The target is a bacterial thiol peroxidase.

Target sequence: MATITLKGNPIHTSGELPKQGSAAPDFQLLRGDLARASLATFSGKKILNIFPSIDTPVCAISVRKFNELASKKGVTVLNISEDLPFAQKRFCGAEGLANVETLSAFRSSFGKDYGLEITDGPLAGLAARAVLVLDGDNKVLHAELVPEIAQEPNYDAALAAIG

Starting binder sequence: MREVERRLSRTAERATSPDDINEALLDLIEEATGRRPEVDADESEELVVQLAEQLVDVDPEEGLRNQIFAVRLYKAMRRGRPIEFLREWAAEQ

Predicted complex (target, then binder):
Amino acid sequence: MATITLKGNPIHTSGELPKQGSAAPDFQLLRGDLARASLATFSGKKILNIFPSIDTPVCAISVRKFNELASKKGVTVLNISEDLPFAQKRFCGAEGLANVETLSAFRSSFGKDYGLEITDGPLAGLAARAVLVLDGDNKVLHAELVPEIAQEPNYDAALAAIG
Amino acid sequence: MREVERRLSRTAERATSPDDINEALLDLIEEATGRRPEVDADESEELVVQLAEQLVDVDPEEGLRNQIFAVRLYKAMRRGRPIEFLREWAAEQ
């Protein structure tokens, strides 16, 4: 269990993020075309950009900024939320975000497996805001649980972890 | 989506089993699409997904609320407890 805030009010997660140096838990998520995806679907270094919903103000900013980082560094960014795949696709279209990878955790245990499911407050059931950077063997190089849901993640720390 | 929430909550007040919630979801999907879906009894939570896809949200705040409702109802249905969830949700509104 971790404590974070929503607009300054304490809320809690289901567990702890995978620690730096550990193997990231696998997952079974849905891509925008409804194909199933796991960690093995994506080769090389990965950024997991995790957030409560595409309908939160910070998510569009983070998706855009990590997509720019991915382009410059040649790494894969996976944008993960509990939204249904169709909602994620509509979001990308409306925001003009071409060529971004969205993964839907709606039917999955992802939030619990990563210790990110919010357990109380108005966002209970959704995932907290977090960033993980994984190497090509899916070992955690960097893990950030963003302490306030409405804050942006630390893009420079993620960039530094990519190398 | 508030009308959907209201109808499901009203059904939950009278419900004696999860099947009553399944029937309400089938009715709502049929009203939205013109077709009554066939669903396997052990996949009834998938009705939540079908209904959620009919709900086009243009307001981010209403979209977030709809997402929270859909996620929680889906999980409650997987646990066999949709009636308890719907009663709790209604009480919080």
């Amino acid at each position: 269990m971790a404590t974070i805030t929503l607009k300054g009010n304490p809320i809690h997660t289901s567990g702890e993020l995978p620690k730096q140096g550990s193997a990231a838990p696998d997952f079974q998520l849905l891509r925008g075309d409804l194909a199933r995806a796991s960690l093995a679907t994506f080769s090389g270094k990965k950024i997991l950009n995790i957030f409560p919903s595409i309908d939160t103000p910070v998510c569009a900013i983070s998706v855009r900024k990590f997509n720019e980082l991915a382009s410059k560094k040649g790494v894969t960014v996976l944008n993960i939320s509990e939204d249904l795949p169709f909602a994620q696709k509509r979001f990308c279209g409306a925001e003009g975000l071409a060529n971004v990878e969205t993964l839907s955790a709606f039917r999955s245990s992802f939030g619990k497996d990563y210790g990110l499911e919010i357990t109380d407050g108005p966002l209970a059931g959704l995932a907290a805001r977090a960033v993980l950077v994984l190497d090509g063997d899916n070992k955690v190089l960097h893990a950030e649980l963003v302490p306030e849901i409405a804050q942006e993640p630390n893009y420079d720390a993620a960039l530094a972890a990519i190398g | 989506m508030r009308e959907v929430e209201r109808r499901l909550s009203r059904t939950a007040e009278r419900a004696t089993s999860p099947d009553d919630i399944n029937e309400a979801l089938l009715d709502l999907i049929e009203e939205a699409t013109g077709r009554r879906p066939e669903v396997d009894a052990d996949e009834s939570e998938e009705l939540v997904v079908q209904l959620a896809e009919q709900l086009v949200d243009v307001d981010p705040e209403e979209g977030l609320r709809n997402q929270i409702f859909a996620v929680r109802l889906y999980k409650a249905m997987r646990r066999g407890r949709p009636i308890e969830f719907l009663r709790e949700w209604a009480a919080e509104q």

All structures and effects described here come from computation, and none has been measured in an experiment.

## Mutant 1

What happens when the binder receives L28Y/G63I?

The pair is expected to hurt. L28, in helix 2, has no stable contact with the target, while G63, in helix 4, grazes target D55. Isoleucine may crowd that spot, or tyrosine may disturb the binder's fold, but the mutant cannot be placed reliably on the target. The starting design remains the current lead.

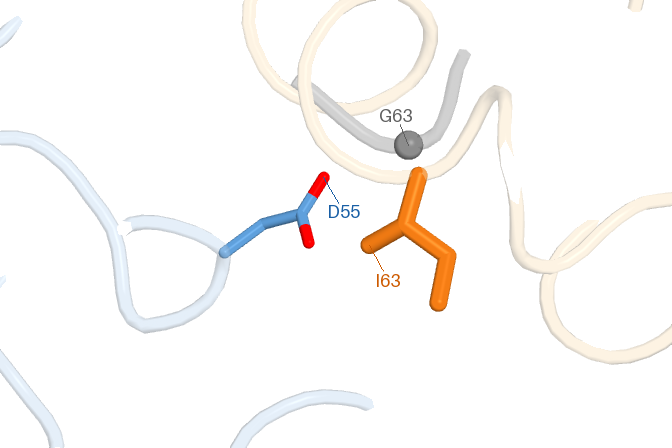
G63I beside target D55, with the old residue in gray, the new one in orange and target residues in blue. In every panel, a dashed line is a polar contact in that particular model; the text follows the consensus of the predictions, so the two can differ.

## Mutant 2

How does E46D/R72K, which preserves both charges, fare?

It comes out behind in the prediction. In the current lead, E46 in helix 3 forms a salt bridge with target R107, and R72 in helix 4 hydrogen-bonds to the target backbone at G121, P122 and A124. The mutant's binding mode is uncertain, but aspartate's shorter reach or the loss of arginine's branched, donor-rich tip could be responsible.

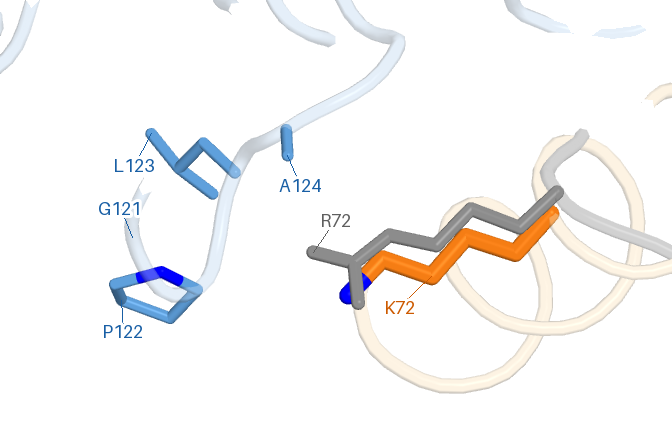
R72K with target G121, P122, L123 and A124.

## Mutant 3

Does P60K/V71Y, in helix 4, help or hurt?

These changes are expected to reduce affinity. Binder P60 only brushes target D55, whereas V71 nestles against target F106, G125 and L126. Tyrosine may be too large for that space, and removing proline may alter the local backbone, though no dependable model of the complex settles the matter.

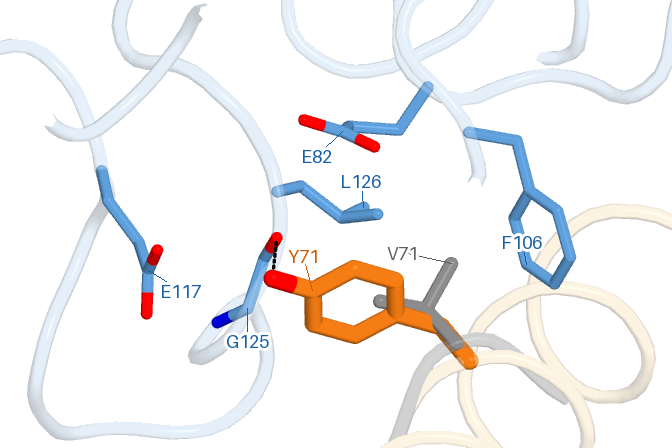
V71Y among target E82, F106, E117, G125 and L126.

## Mutant 4

What comes of shortening two side chains with E53D/R79A?

The prediction puts this mutant behind the current lead. Binder E53, in helix 3, rests on target F86, and R79, in helix 4, lies near the similarly charged target K112. Alanine should relieve that repulsion, so poorer reach toward F86 is a plausible cost. The new contacts are uncertain, however, and neither change is tested alone.

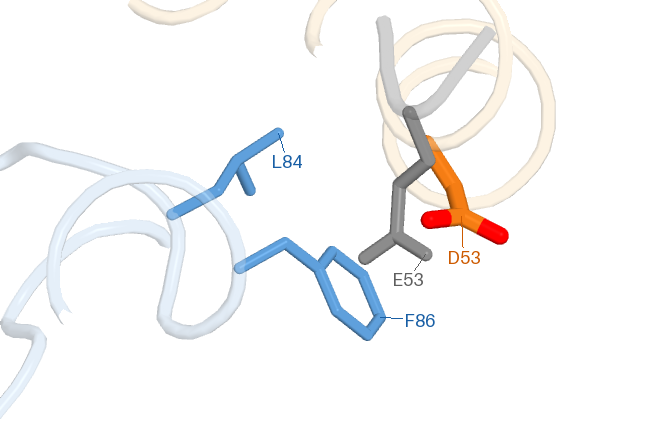
E53D near target L84 and F86.

## Mutant 5

How does helix 3 respond to V49D/E53W?

The combination is expected to hurt. Binder V49 sits against target L84, F106 and R107, with E53 against target F86. No trustworthy arrangement emerges for the mutant. Aspartate may pay heavily for shedding water in this largely nonpolar patch, despite the nearby arginine, and tryptophan may fit poorly.

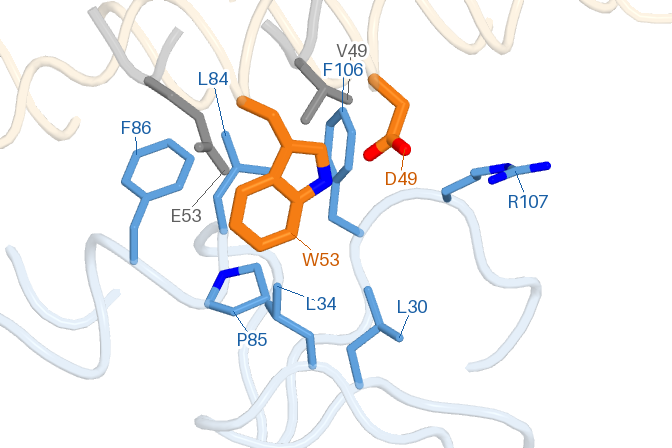
V49D/E53W with target residues including L84, F86, F106 and R107.

## Mutant 6

Where does V49M/K75Y stand against the current lead?

It falls behind in the prediction. Binder K75, in helix 4, makes a salt bridge with target E117 and a hydrogen bond to the backbone of target G125. Tyrosine lacks that charge, and methionine is longer than the valine it replaces. Either could upset the fit, but the mutant's placement is too doubtful to tell.

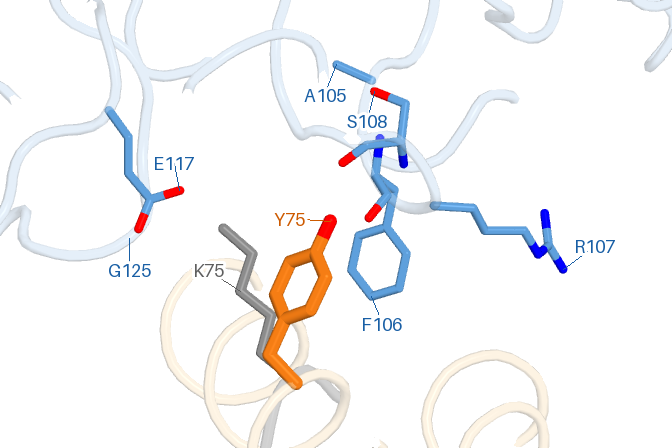
K75Y, overlaid on the earlier design's pose, near target F106, R107, E117 and G125.

## Mutant 7

What do the neighboring changes Y74I/K75V do?

They are expected to reduce affinity sharply, and no clear binding mode survives. In the current lead, Y74 lies against target F106 while K75 pairs with target E117. The mutant gives up both the ring and the charge. Its adjacent beta-branched residues, which fork close to the backbone, may also destabilize helix 4.

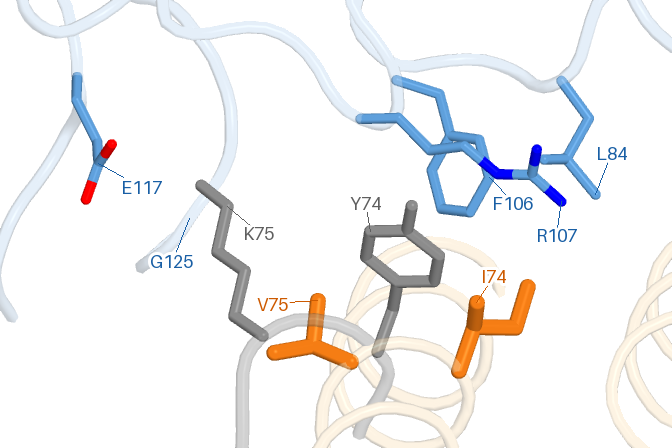
Y74I/K75V with target L84, F106, R107, E117 and G125.

## Mutant 8

Which way does E53F/Q67H move the prediction?

This mutant comes out behind. Binder Q67, in helix 4, hydrogen-bonds to the backbone of target E82 and leans on target D83, a geometry that histidine's rigid ring may not reproduce. Phenylalanine at binder position 53 could in principle stack with target F86, but no reliable complex supports that idea.

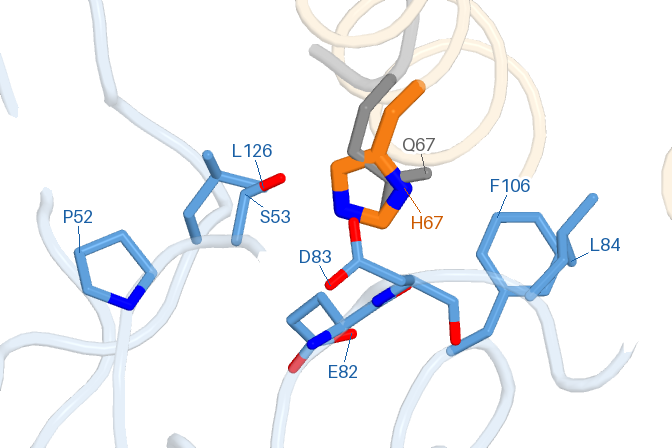
Q67H among target residues including E82, D83, F106 and L126.

## Mutant 9

What is the effect of E53W/I68M?

Affinity is expected to drop. Binder I68, in helix 4, meets target L123 and L126, where a more flexible methionine might sit less snugly. The tryptophan, replacing the glutamate beside target F86, also appears in mutant 5. Both mutants carry a second change and dock ambiguously, so its share of the loss is unknown.

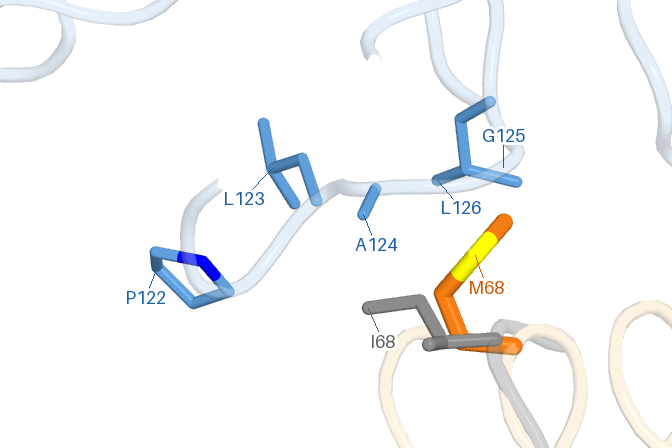
I68M, superimposed on the earlier design's pose, beside target P122 through L126.

## Mutant 10

How does the binder do with L55V/A70G?

Together the changes are expected to hurt. L55 is a loop residue without lasting target contact, while A70 touches target F106 from helix 4. Glycine removes that methyl group and tends to loosen helices. This may explain the result, although the mutant's own contacts cannot be established.

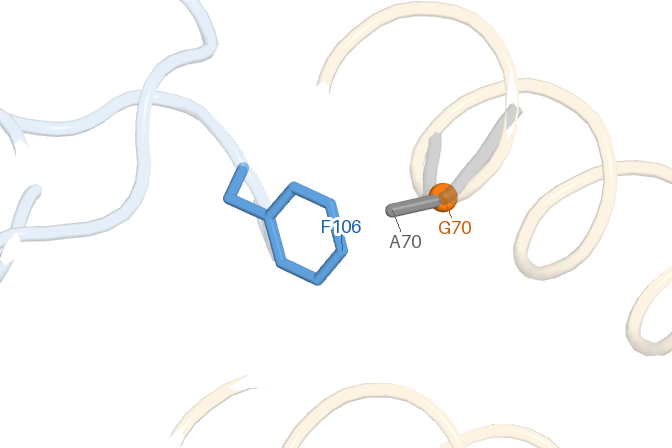
A70G next to target F106.

## Mutant 11

Does V71L/K75N shift the balance?

The prediction is about level, and the changes are not kept. Binder L71 still meets target F106 and G125, trading target L126 for E82. N75 loses lysine's links to target E117 and G125, and binder A70 slips off F106. The K75 salt bridge therefore seems dispensable here, unless leucine is making up for it.

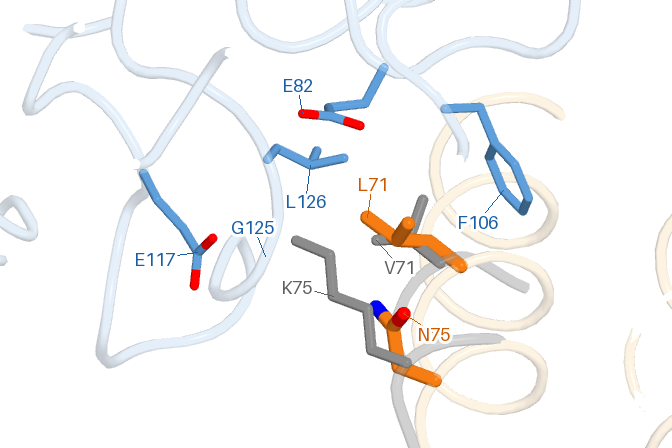
V71L/K75N with target E82, F106, E117, G125 and L126.

## Mutant 12

What follows from E46D/L64E?

The mutant trails the current lead in the prediction, with no well-defined position on the target. Binder L64, in helix 4, lies against target T56 and L123, so glutamate probably puts a charge where a nonpolar group fits better. Shortening binder E46 may also strain its pairing with target R107.

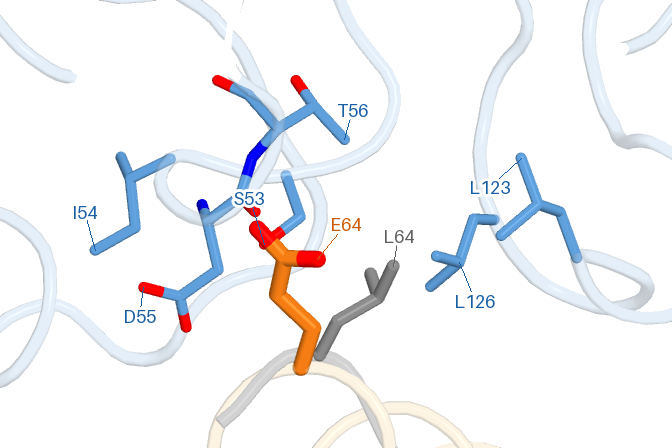
L64E, laid over the earlier design's pose, near target D55, T56, L123 and L126.

## Mutant 13

How does V56P/Q67L compare with the current lead?

It is expected to enhance affinity greatly and becomes the current lead. Binder L67 gives up glutamine's hydrogen bond but fits against target E82, D83, F106 and L126, suggesting that this site rewards nonpolar packing.

Binder position 56, in a loop, makes no persistent contact before or after, though proline may stiffen the loop. Binder D57 also gains a salt bridge with target R90, and R79 is no longer close to target K112. The credit cannot be divided between the two changes.

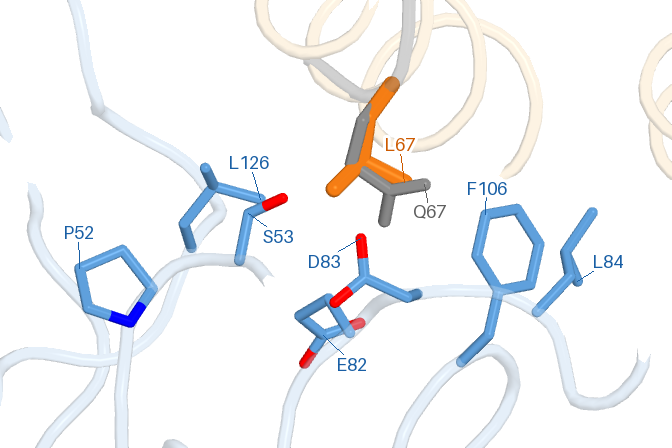
Q67L among target residues including E82, D83, F106 and L126.

## Mutant 14

With V56P/Q67L in place, what does I29V/D57P do?

It comes out ahead in the prediction, and both changes join the current lead. Binder position 29, in helix 2, has no regular target contact with either residue. In the loop, P57 merely skims target R90, where aspartate had a salt bridge. The contacts do not explain the gain, though consecutive prolines might hold the loop in a useful shape.

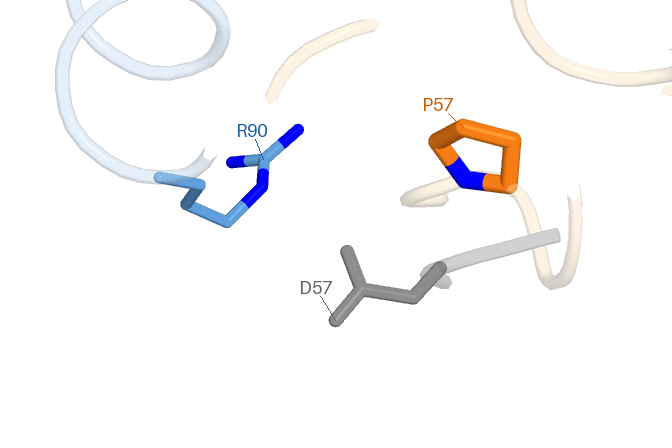
D57P beside target R90.

## Mutant 15

What happens when the current lead takes on E46W/L67N?

This pair is expected to hurt badly. Binder W46 rests against target R107 but cannot form the salt bridge. N67 behaves like the original glutamine, bonding to the backbone of target E82 and touching D83 without reaching F106 or L126. Binder V49 also loses target R107, and A70 loses F106. Lost charge pairing and thinner packing probably both contribute.

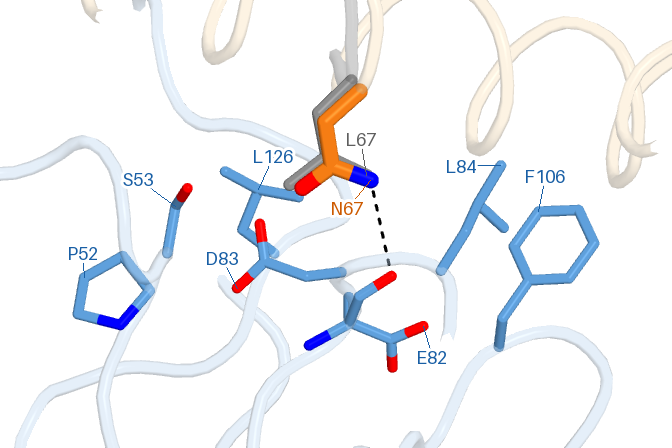
L67N with target residues including E82, D83, F106 and L126.

## Mutant 16

Where does E46D/E53I, in helix 3, land?

It lands far behind the current lead in the prediction. Binder D46 keeps the salt bridge to target R107, and I53 still meets target F86. The losses appear elsewhere: binder V49 parts from R107, while L67 and Y74 part from target F106. Keeping the local contacts with different side chains may shift the binder enough to loosen its central packing.

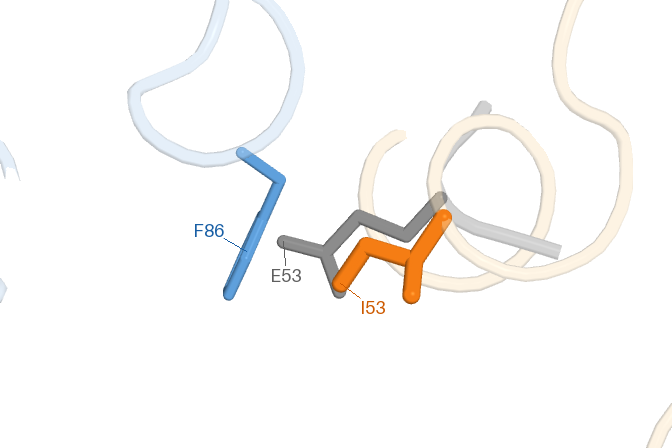
E53I next to target F86.

## Mutant 17

What is the outcome of L67F/R72A, in helix 4?

A large reduction in affinity is expected, and the changes are not kept. Phenylalanine may overfill the space that binder L67 occupies by target F106 and L126. Alanine cannot supply R72's hydrogen bonds to the target backbone at G121, P122 and A124. With no credible model of the bound mutant, both explanations remain tentative.

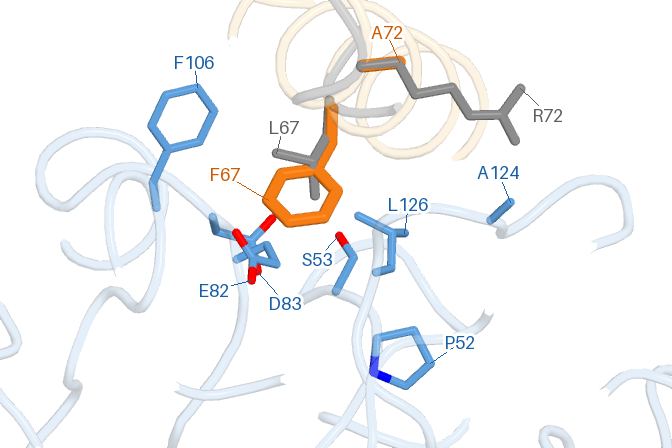
L67F/R72A, placed on the earlier design's pose, near target E82, D83, F106, A124 and L126.

## What this target wants

The best design overall is mutant 14, which carries I29V/V56P/D57P/Q67L. It comes out far ahead of the start in the prediction, and its interface is modelled with confidence.

Final binder sequence: MREVERRLSRTAERATSPDDINEALLDLVEEATGRRPEVDADESEELVVQLAEQLPPVDPEEGLRNLIFAVRLYKAMRRGRPIEFLREWAAEQ

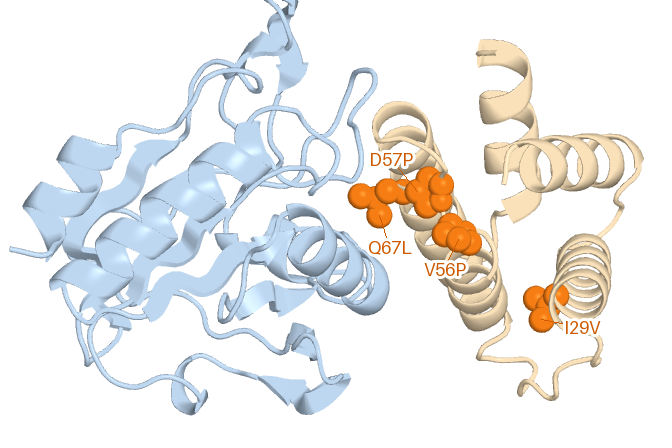
The whole final complex, with the target in pale blue, the binder in pale orange and side chains that differ from the start as orange spheres.

The predictions favor a closely fitted nonpolar face on binder helix 4. L67, A70, V71 and Y74 gather around target F106, while L64 and I68 cover target L123, and L67 and I68 reach target L126. Position 67 appears to suit a medium-sized aliphatic side chain, position 70 alanine and position 74 an aromatic ring. Position 71 seems to accept valine or leucine.

Around this core, the favored binder keeps E46 paired with target R107, a compact V49 against target L84 and F106, E53 on target F86, and R72 bonded to the backbone of the target's G121–A124 loop. Binder K75 pairs with target E117 but may be more negotiable, and R79 again lies near target K112, an apparently tolerable repulsion. Prolines at binder positions 56 and 57 accompany the gains while making little target contact.

The predictions disfavor mutants that put charge at binder positions 49 or 64, rings at 67 or 71, asparagine at 67 or glycine at 70, as well as those that replace E46, E53, R72 or Y74. Since every change is tested with a partner, these preferences are inferences about each position, but they suggest that length and shape matter here even when charge is preserved.